A phenylalanine sits on a loop at this site, offering a greasy ring among polar neighbors. The target is a WGR domain-containing protein from a Poribacteria bacterium, possibly just one domain of it, and the binder is a nanobody. Every structure and outcome here is computed rather than measured.

Target: MYTYEEIEFRIPVREGFYNYRQKVSPAYLVIDIDIPWASIVVHRKPGKPDDRWYVSEFSTGGSINIPKSTSRDEAVQHAVAKIRQLGREGYQKGLL

Starting nanobody: EVQLVESGGGLVQAGGSLRLSCVASGITDNLEDVAWYRQPPGNERDWVATIIMKYPRYADSVKGRFTVSRDNAKNTLYLQMNSLEPEDTATYYCWDKRRQIWGQGTLVTVSS

Here is the predicted structure of the unmutated complex.
């Protein structure tokens, strides 16, 4: 079980020839993941909503690739597992 | 261009306290996800503390002794270090995760 703080959050998106940052809502900073060097946000898809939760890195908005997840806790669990698999060095390189 | 400058390091006896500052210049937005790292002599750079928005997190070795805080009006990150031990001797660096830039570092020496 995780602690969440609702925040205003934007992720990088590509729409045709344009790259920009788009607000996603709702978005939640995950306060208490047991990975102190990682900062993640669980949120909905930009634009057309679906029934999935997505996870992005807080500072860059870069996506963390996870299996389809229909609850916040499930999405975060998958993201934490992925981040642990990458390790600190792999995670930091992947922020690009 | 963005720069981070640490200050407040120095020589202190074990059990003492220091307050480090990290001032950011050339930014147009707030410091949102920033951290302190330290590099002991002859060793690799280790994570010390992070503050993301209003939420601090700490390495186990410094919990209860160090406090990270931020003053957004001054674009300054602080590290209050109490109950210092010789093992805390290191060069302390601030790091802005969003911009992936490091400061120059400030040396802290804790004598026994």
């Amino acid at each position: 079980m995780y602690t969440y703080e609702e925040i205003e959050f934007r992720i990088p998106v590509r729409e045709g020839f344009y790259n920009y940052r788009q607000k996603v809502s709702p978005a939640y900073l995950v306060i208490d993941i047991d990975i102190p060097w990682a900062s993640i946000v669980v949120h909905r898809k930009p634009g057309k909503p679906d029934d999935r939760w997505y996870v992005s890195e807080f500072s860059t908005g870069g996506s963390i690739n996870i299996p389809k997840s229909t609850s916040r806790d499930e999405a975060v669990q998958h993201a934490v597992a992925k981040i642990r698999q990458l390790g600190r060095e792999g995670y930091q390189k992947g922020l690009l | 261009e963005v720069q981070l400058v640490e200050s407040g390091g120095g020589l202190v006896q074990a059990g003492g306290s220091l307050r480090l500052s990290c001032v950011a210049s050339g930014i147009t937005d707030n410091l949102e996800d920033v951290a302190w790292y330290r590099q002991p002599p002859g060793n690799e750079r280790d994570w010390v503390a992070t503050i993301i928005m209003k939420y601090p997190r700490y390495a186990d070795s410094v919990k209860g002794r160090f406090t990270v805080s931020r003053d957004n009006a001054k674009n300054t990150l602080y590290l209050q270090m109490n109950s210092l031990e010789p093992e805390d001797t290191a060069t302390y660096y601030c790091w802005d995760k969003r911009r992936q830039i490091w400061g120059q570092g400030t040396l802290v020496t804790v004598s026994s």

Numbering runs sequentially along each chain, with no antibody scheme. That ring is the target's Phe58, initially touched by the binder's Asp33 in CDR1 and Ile52 and Met53 in CDR2. Each variant is compared with the working design, the best so far.

What do M53L and Y55H do in CDR2? The variant ranks about level, so the working design stays. Leu53 keeps methionine's contact with the target's Phe58 but loses Ile7. His55, like tyrosine, hydrogen-bonds to the target's Glu5 and touches Ile31, though it misses Leu29. The binder's Lys54 gains a salt bridge to Glu5, perhaps offsetting the lost packing.

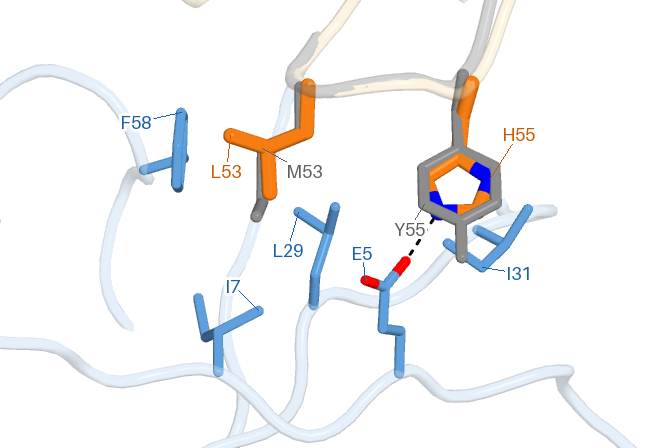
Y55H and M53L near the target's Glu5, Ile7, Leu29, Ile31 and Phe58, with old side chains gray, new ones orange and target residues blue. Dashes in these pictures mark polar contacts in a single prediction; some don't hold up in repeat predictions, and the text doesn't count them.

How about Y55F with R57G, also in CDR2? The pair is predicted to be harmless, but is not kept. Phe55 still rests against the target's Glu5, Leu29 and Ile31, without the hydroxyl that bonded to Glu5. Glycine gives up Arg57's hydrogen bonds to the target backbone at Ile35 and Ala38. Apparently these bonds are dispensable here.

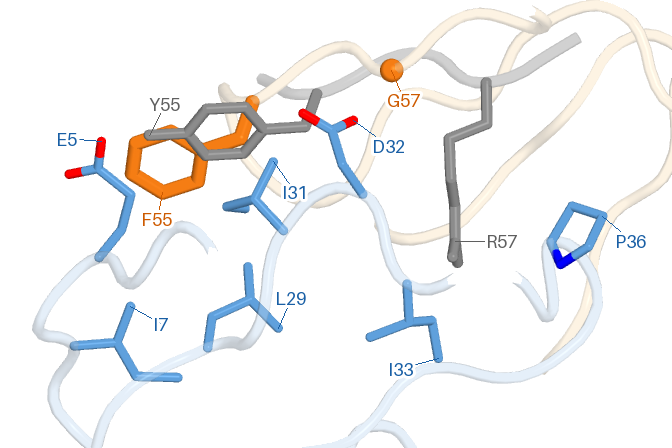
Y55F and R57G near the target's Glu5, Leu29, Ile31 and Pro36.

What happens with Y55P and, in CDR3, Q100V? Computed binding drops sharply, and no reliable complex emerges. The binder's Gln100 only grazed the target, whereas Tyr55 covered the target's Leu29 and Ile31. Proline removes that aromatic ring and constrains the backbone, making it the likelier culprit.

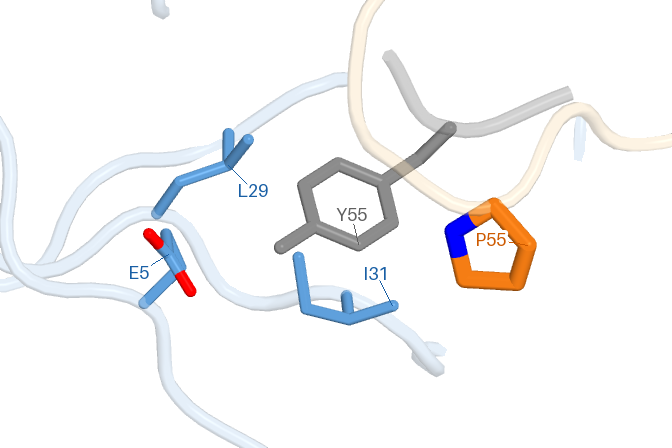
Y55P, overlaid on the earlier design's pose, near the target's Glu5, Leu29 and Ile31.

And Y55T with R98Y in CDR3? This variant scores far below the working design, its placement uncertain. Threonine may be too short to cover the patch that Tyr55 did, but the binder also trades a flexible cation beside the target's Ser59 for a rigid ring. Either could be responsible.

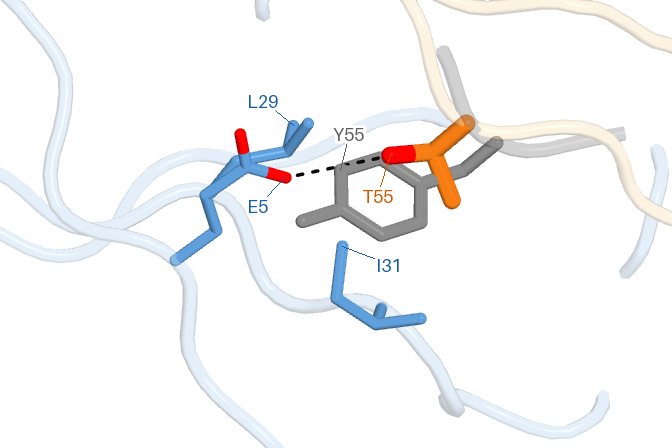
Y55T near the target's Glu5, Leu29 and Ile31.

What comes of R57S and R98E? The result is a much poorer predicted binder, with no dependable docking. Since the binder tolerated glycine at 57, losing that arginine's bonds is an incomplete explanation. Glu98 may be the trouble, putting negative charge near the target's Ser59, not far from its acidic Glu57.

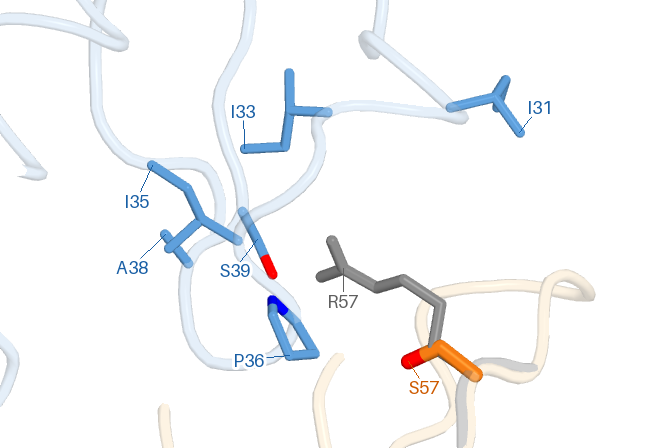
R57S, overlaid on the earlier design's pose, near the target's Ile35, Pro36 and Ala38.

How do I52V and R98K fare? Computed binding goes up substantially, and this becomes the working design. Val52, a carbon smaller, meets the same target residues: Leu29, Ser39 and Phe58. Lys98 only brushes the target's Ser59. In the binder's framework, Tyr37 gains a hydrogen bond to the target's Gln92 and Asp46 a salt bridge to Arg88, while CDR3's Lys97 loses its bridge to the target's Glu57. Smaller side chains may let the nanobody settle against the target's helix, though neither mutation can be credited alone.

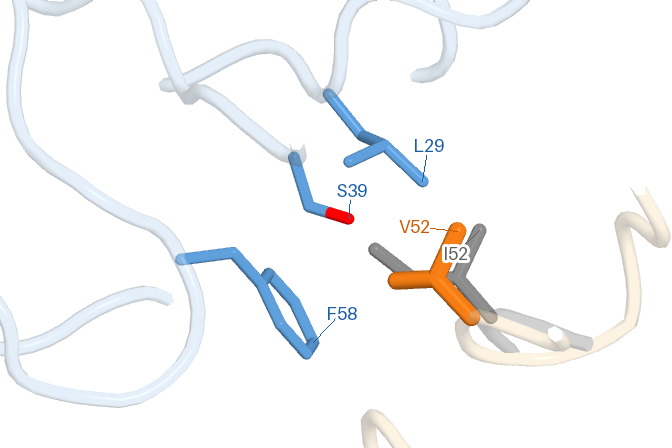
I52V near the target's Leu29, Ser39 and Phe58.

What if V52I is combined with K97Q? The variant ranks far lower. Ile52 misses the target's Ser39. Lys97 had touched the target's Glu57, Ser59 and Tyr91 and bonded to Tyr91's backbone; glutamine keeps only the Ser59 contact. The binder's Tyr37 also loses its bond to Gln92, which would fit a larger residue at 52 disturbing the seating.

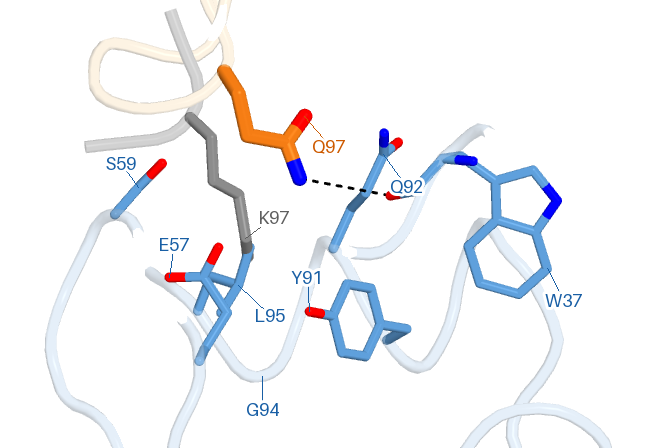
K97Q near the target's Glu57, Ser59, Tyr91 and Gln92.

What about K97Q with R57A? The pair is predicted to be very harmful, leaving no trustworthy pose. The binder's Arg57 had been bonding to the target backbone at Val30, Pro36 and Ala38, which alanine's side chain cannot do. Changing Lys97 simultaneously may loosen both CDR2 and CDR3.

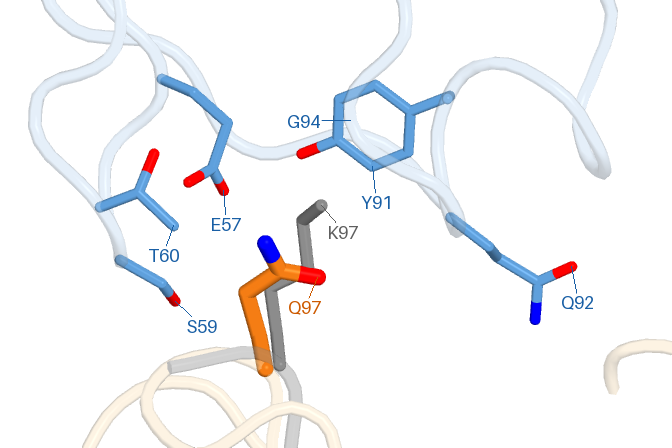
K97Q, overlaid on the earlier design's pose, near the target's Glu57, Ser59 and Tyr91.

How does the binder respond to R57Y and K97D? It scores far below the working design and cannot be placed reliably. Tyrosine cannot reproduce arginine's fan of hydrogen-bond donors, and aspartate brings a negative charge toward the target's Glu57. Both are plausible costs.

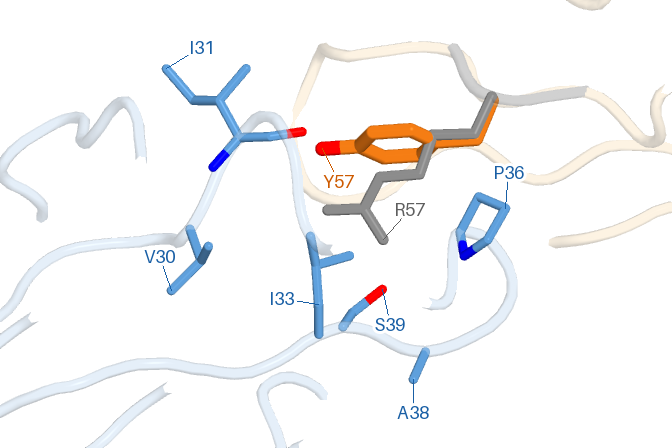
R57Y, overlaid on the earlier design's pose, near the target's Val30, Pro36 and Ala38.

What does Y55H do alongside K97Q? This is a better predicted binder, and both mutations carry forward. His55 retains the bond to the target's Glu5 and the contact with Ile31. Gln97 lies against the target's Ser59 and Tyr91, and the binder's Gln100 gains a bond to Lys93's backbone, although the Asp46 bridge to the target's Arg88 disappears. Glutamine at 97 is evidently acceptable, so the earlier losses probably depended on its partner mutations.

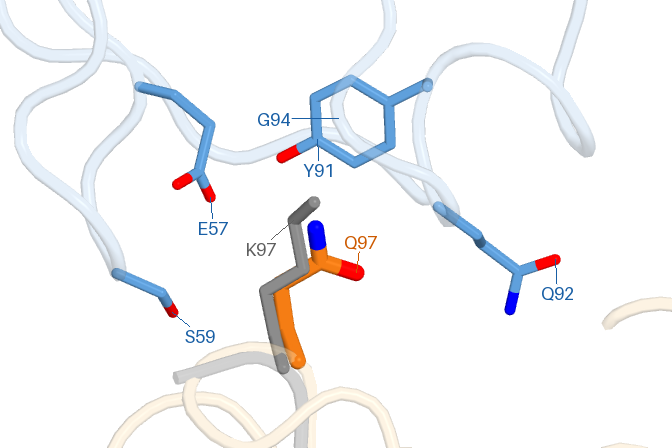
K97Q near the target's Glu57, Ser59 and Tyr91.

Where do E32R in CDR1 and Q97F lead? Computed binding goes far down, with no credible arrangement of the chains. The first reverses a binder charge beside the target's Phe58; the second puts a bulky ring without hydrogen-bonding groups by Ser59 and Tyr91. Their effects cannot be separated.

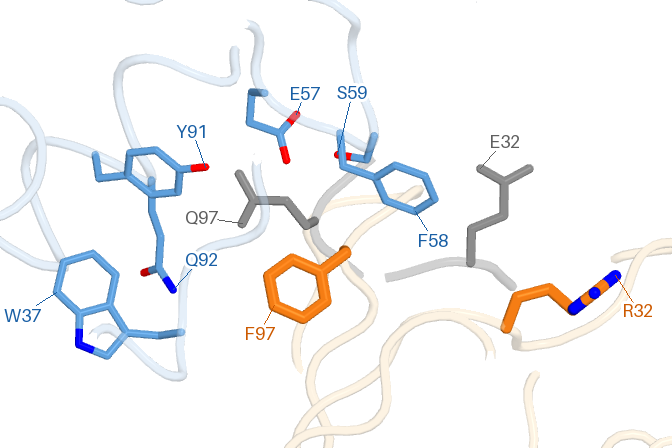
Q97F and E32R near the target's Phe58, Ser59 and Tyr91.

What about K54H in CDR2 with Q97R? The variant ranks much lower. Yet His54 bonds to the target's Glu5, which lysine hardly reached, and Arg97 forms a salt bridge with the target's Glu57 and bonds to the backbone of Tyr91 and Gln92. The binder's Arg57 loses a bond to Ser39, but these contacts do not explain so large a drop.

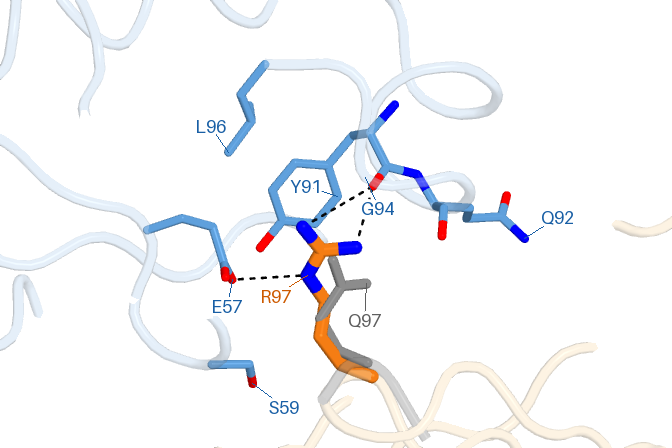
Q97R near the target's Glu57, Tyr91 and Gln92.

How do D33Q and Q100R play out? They are predicted to be helpful, and join the working design. The binder's Asp33 bonded to the target's Ser39 but sat close to the like-charged Glu57. Neutral Gln33 stays against Phe58 and bonds to the target's Tyr91 instead. Arg100 keeps glutamine's hold on the target's Lys93, while the binder's Gln97 takes over the bond to Gln92's backbone. Relief of charge repulsion is a plausible cause, though it is not isolated.

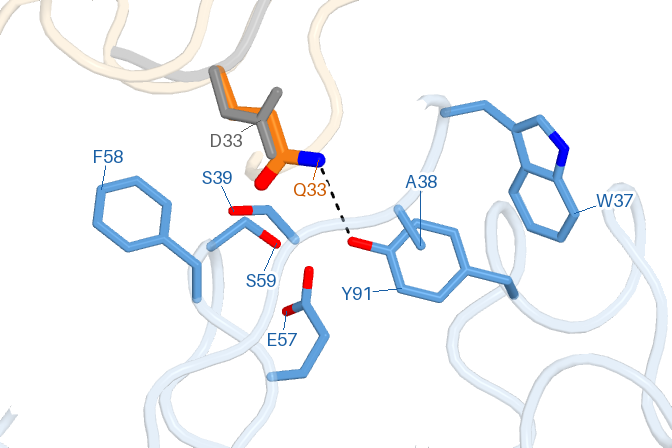
D33Q near the target's Ser39, Glu57, Phe58 and Tyr91.

What happens with leucines at two binder positions, E32L and M53L? The variant scores below the working design. Leu32 only skims the target's Phe58, where glutamate sat against it, and Leu53 trades the target's Ile7 for Leu29. The binder's Gln33 switches its bond from Tyr91 to Ser59, and Gln97 loses its bond to Gln92. M53L was tolerated earlier, which casts some suspicion on Leu32.

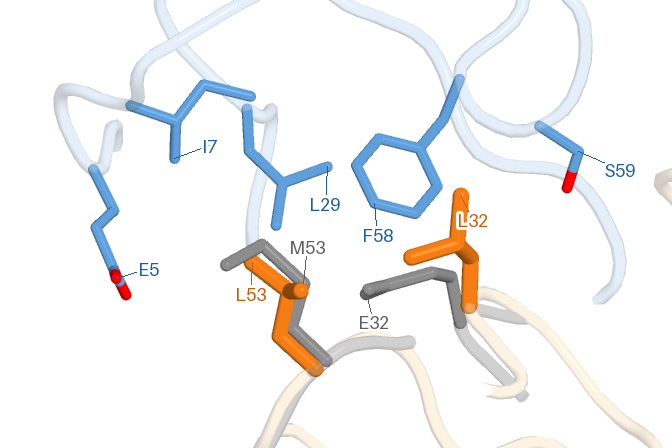
M53L and E32L near the target's Ile7, Leu29, Phe58 and Ser59.

And R57I with R100Y? This is a far poorer predicted binder. Ile57 still touches the target's Pro36 but forms none of arginine's backbone bonds. Tyr100 spreads over the target's Thr60, Gln92, Lys93 and Gly94, without the bond to Lys93. The binder's Gln33 and Gln97 also lose their bonds to the helix. Broader packing seems not to compensate.

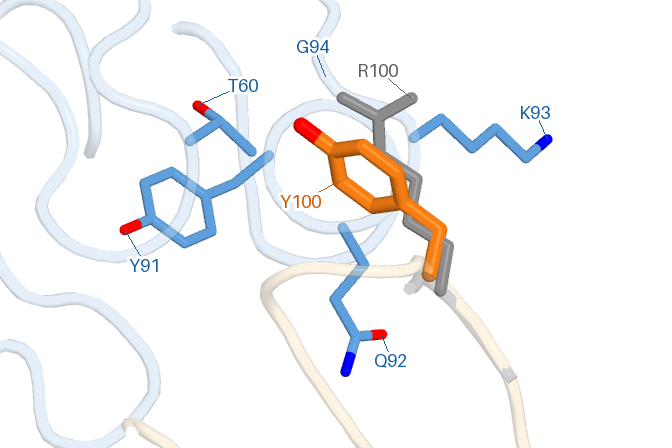
R100Y near the target's Thr60, Gln92, Lys93 and Gly94.

What do V52L and K98R bring? Computed binding falls steeply. Leu52 touches the target's Leu29, Ser39 and Phe58 just as valine did, and Arg98 remains on Ser59. The binder's Gln97 loses its bond to Gln92, but new bonds appear elsewhere, so the contacts offer little explanation. Both side chains grow, which suggests crowding.

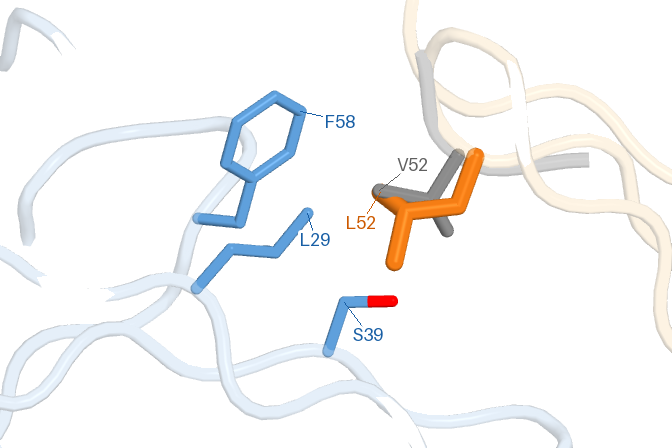
V52L near the target's Leu29, Ser39 and Phe58.

The best design overall carries D33Q, I52V, Y55H, K97Q, R98K and Q100R. It ranks far above the start, with a confidently predicted interface.

Final nanobody: EVQLVESGGGLVQAGGSLRLSCVASGITDNLEQVAWYRQPPGNERDWVATIVMKHPRYADSVKGRFTVSRDNAKNTLYLQMNSLEPEDTATYYCWDQKRRIWGQGTLVTVSS

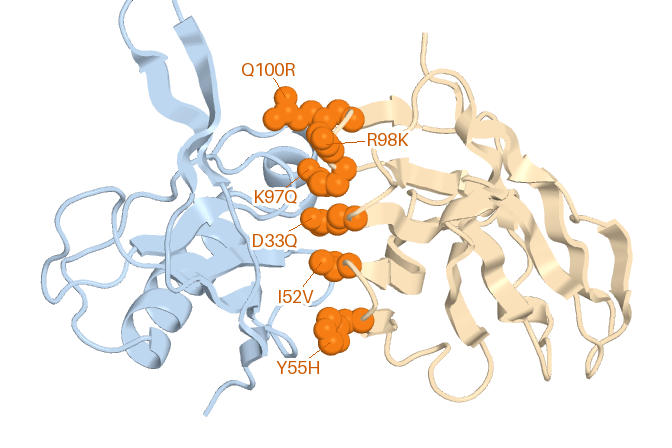
The whole final complex, with the target pale blue, the binder pale orange and side chains that differ from the start as orange spheres.

So what does this target want? Around its Phe58 and Leu29, the predictions favor a compact valine at binder position 52, with Glu32 and Met53 retained. They favor an aromatic ring at 55, beside the target's Glu5 and Ile31. Arginine at 57 suits the target's exposed backbone near Pro36, although glycine was tolerated early on.

Toward the target's Tyr91, Gln92 and Lys93, the predictions favor polar side chains: neutral glutamines at binder positions 33 and 97, and arginine at 100, supported by the framework's Tyr37. Lysine is favored at 98, beside the target's Ser59.

They disfavor acids near the target's Glu57, larger residues at binder positions 52 and 98, proline or threonine at 55, and phenylalanine or arginine at 97. Mutations always came in pairs, so each preference is an inference, and extra contacts alone do not guarantee better predicted binding.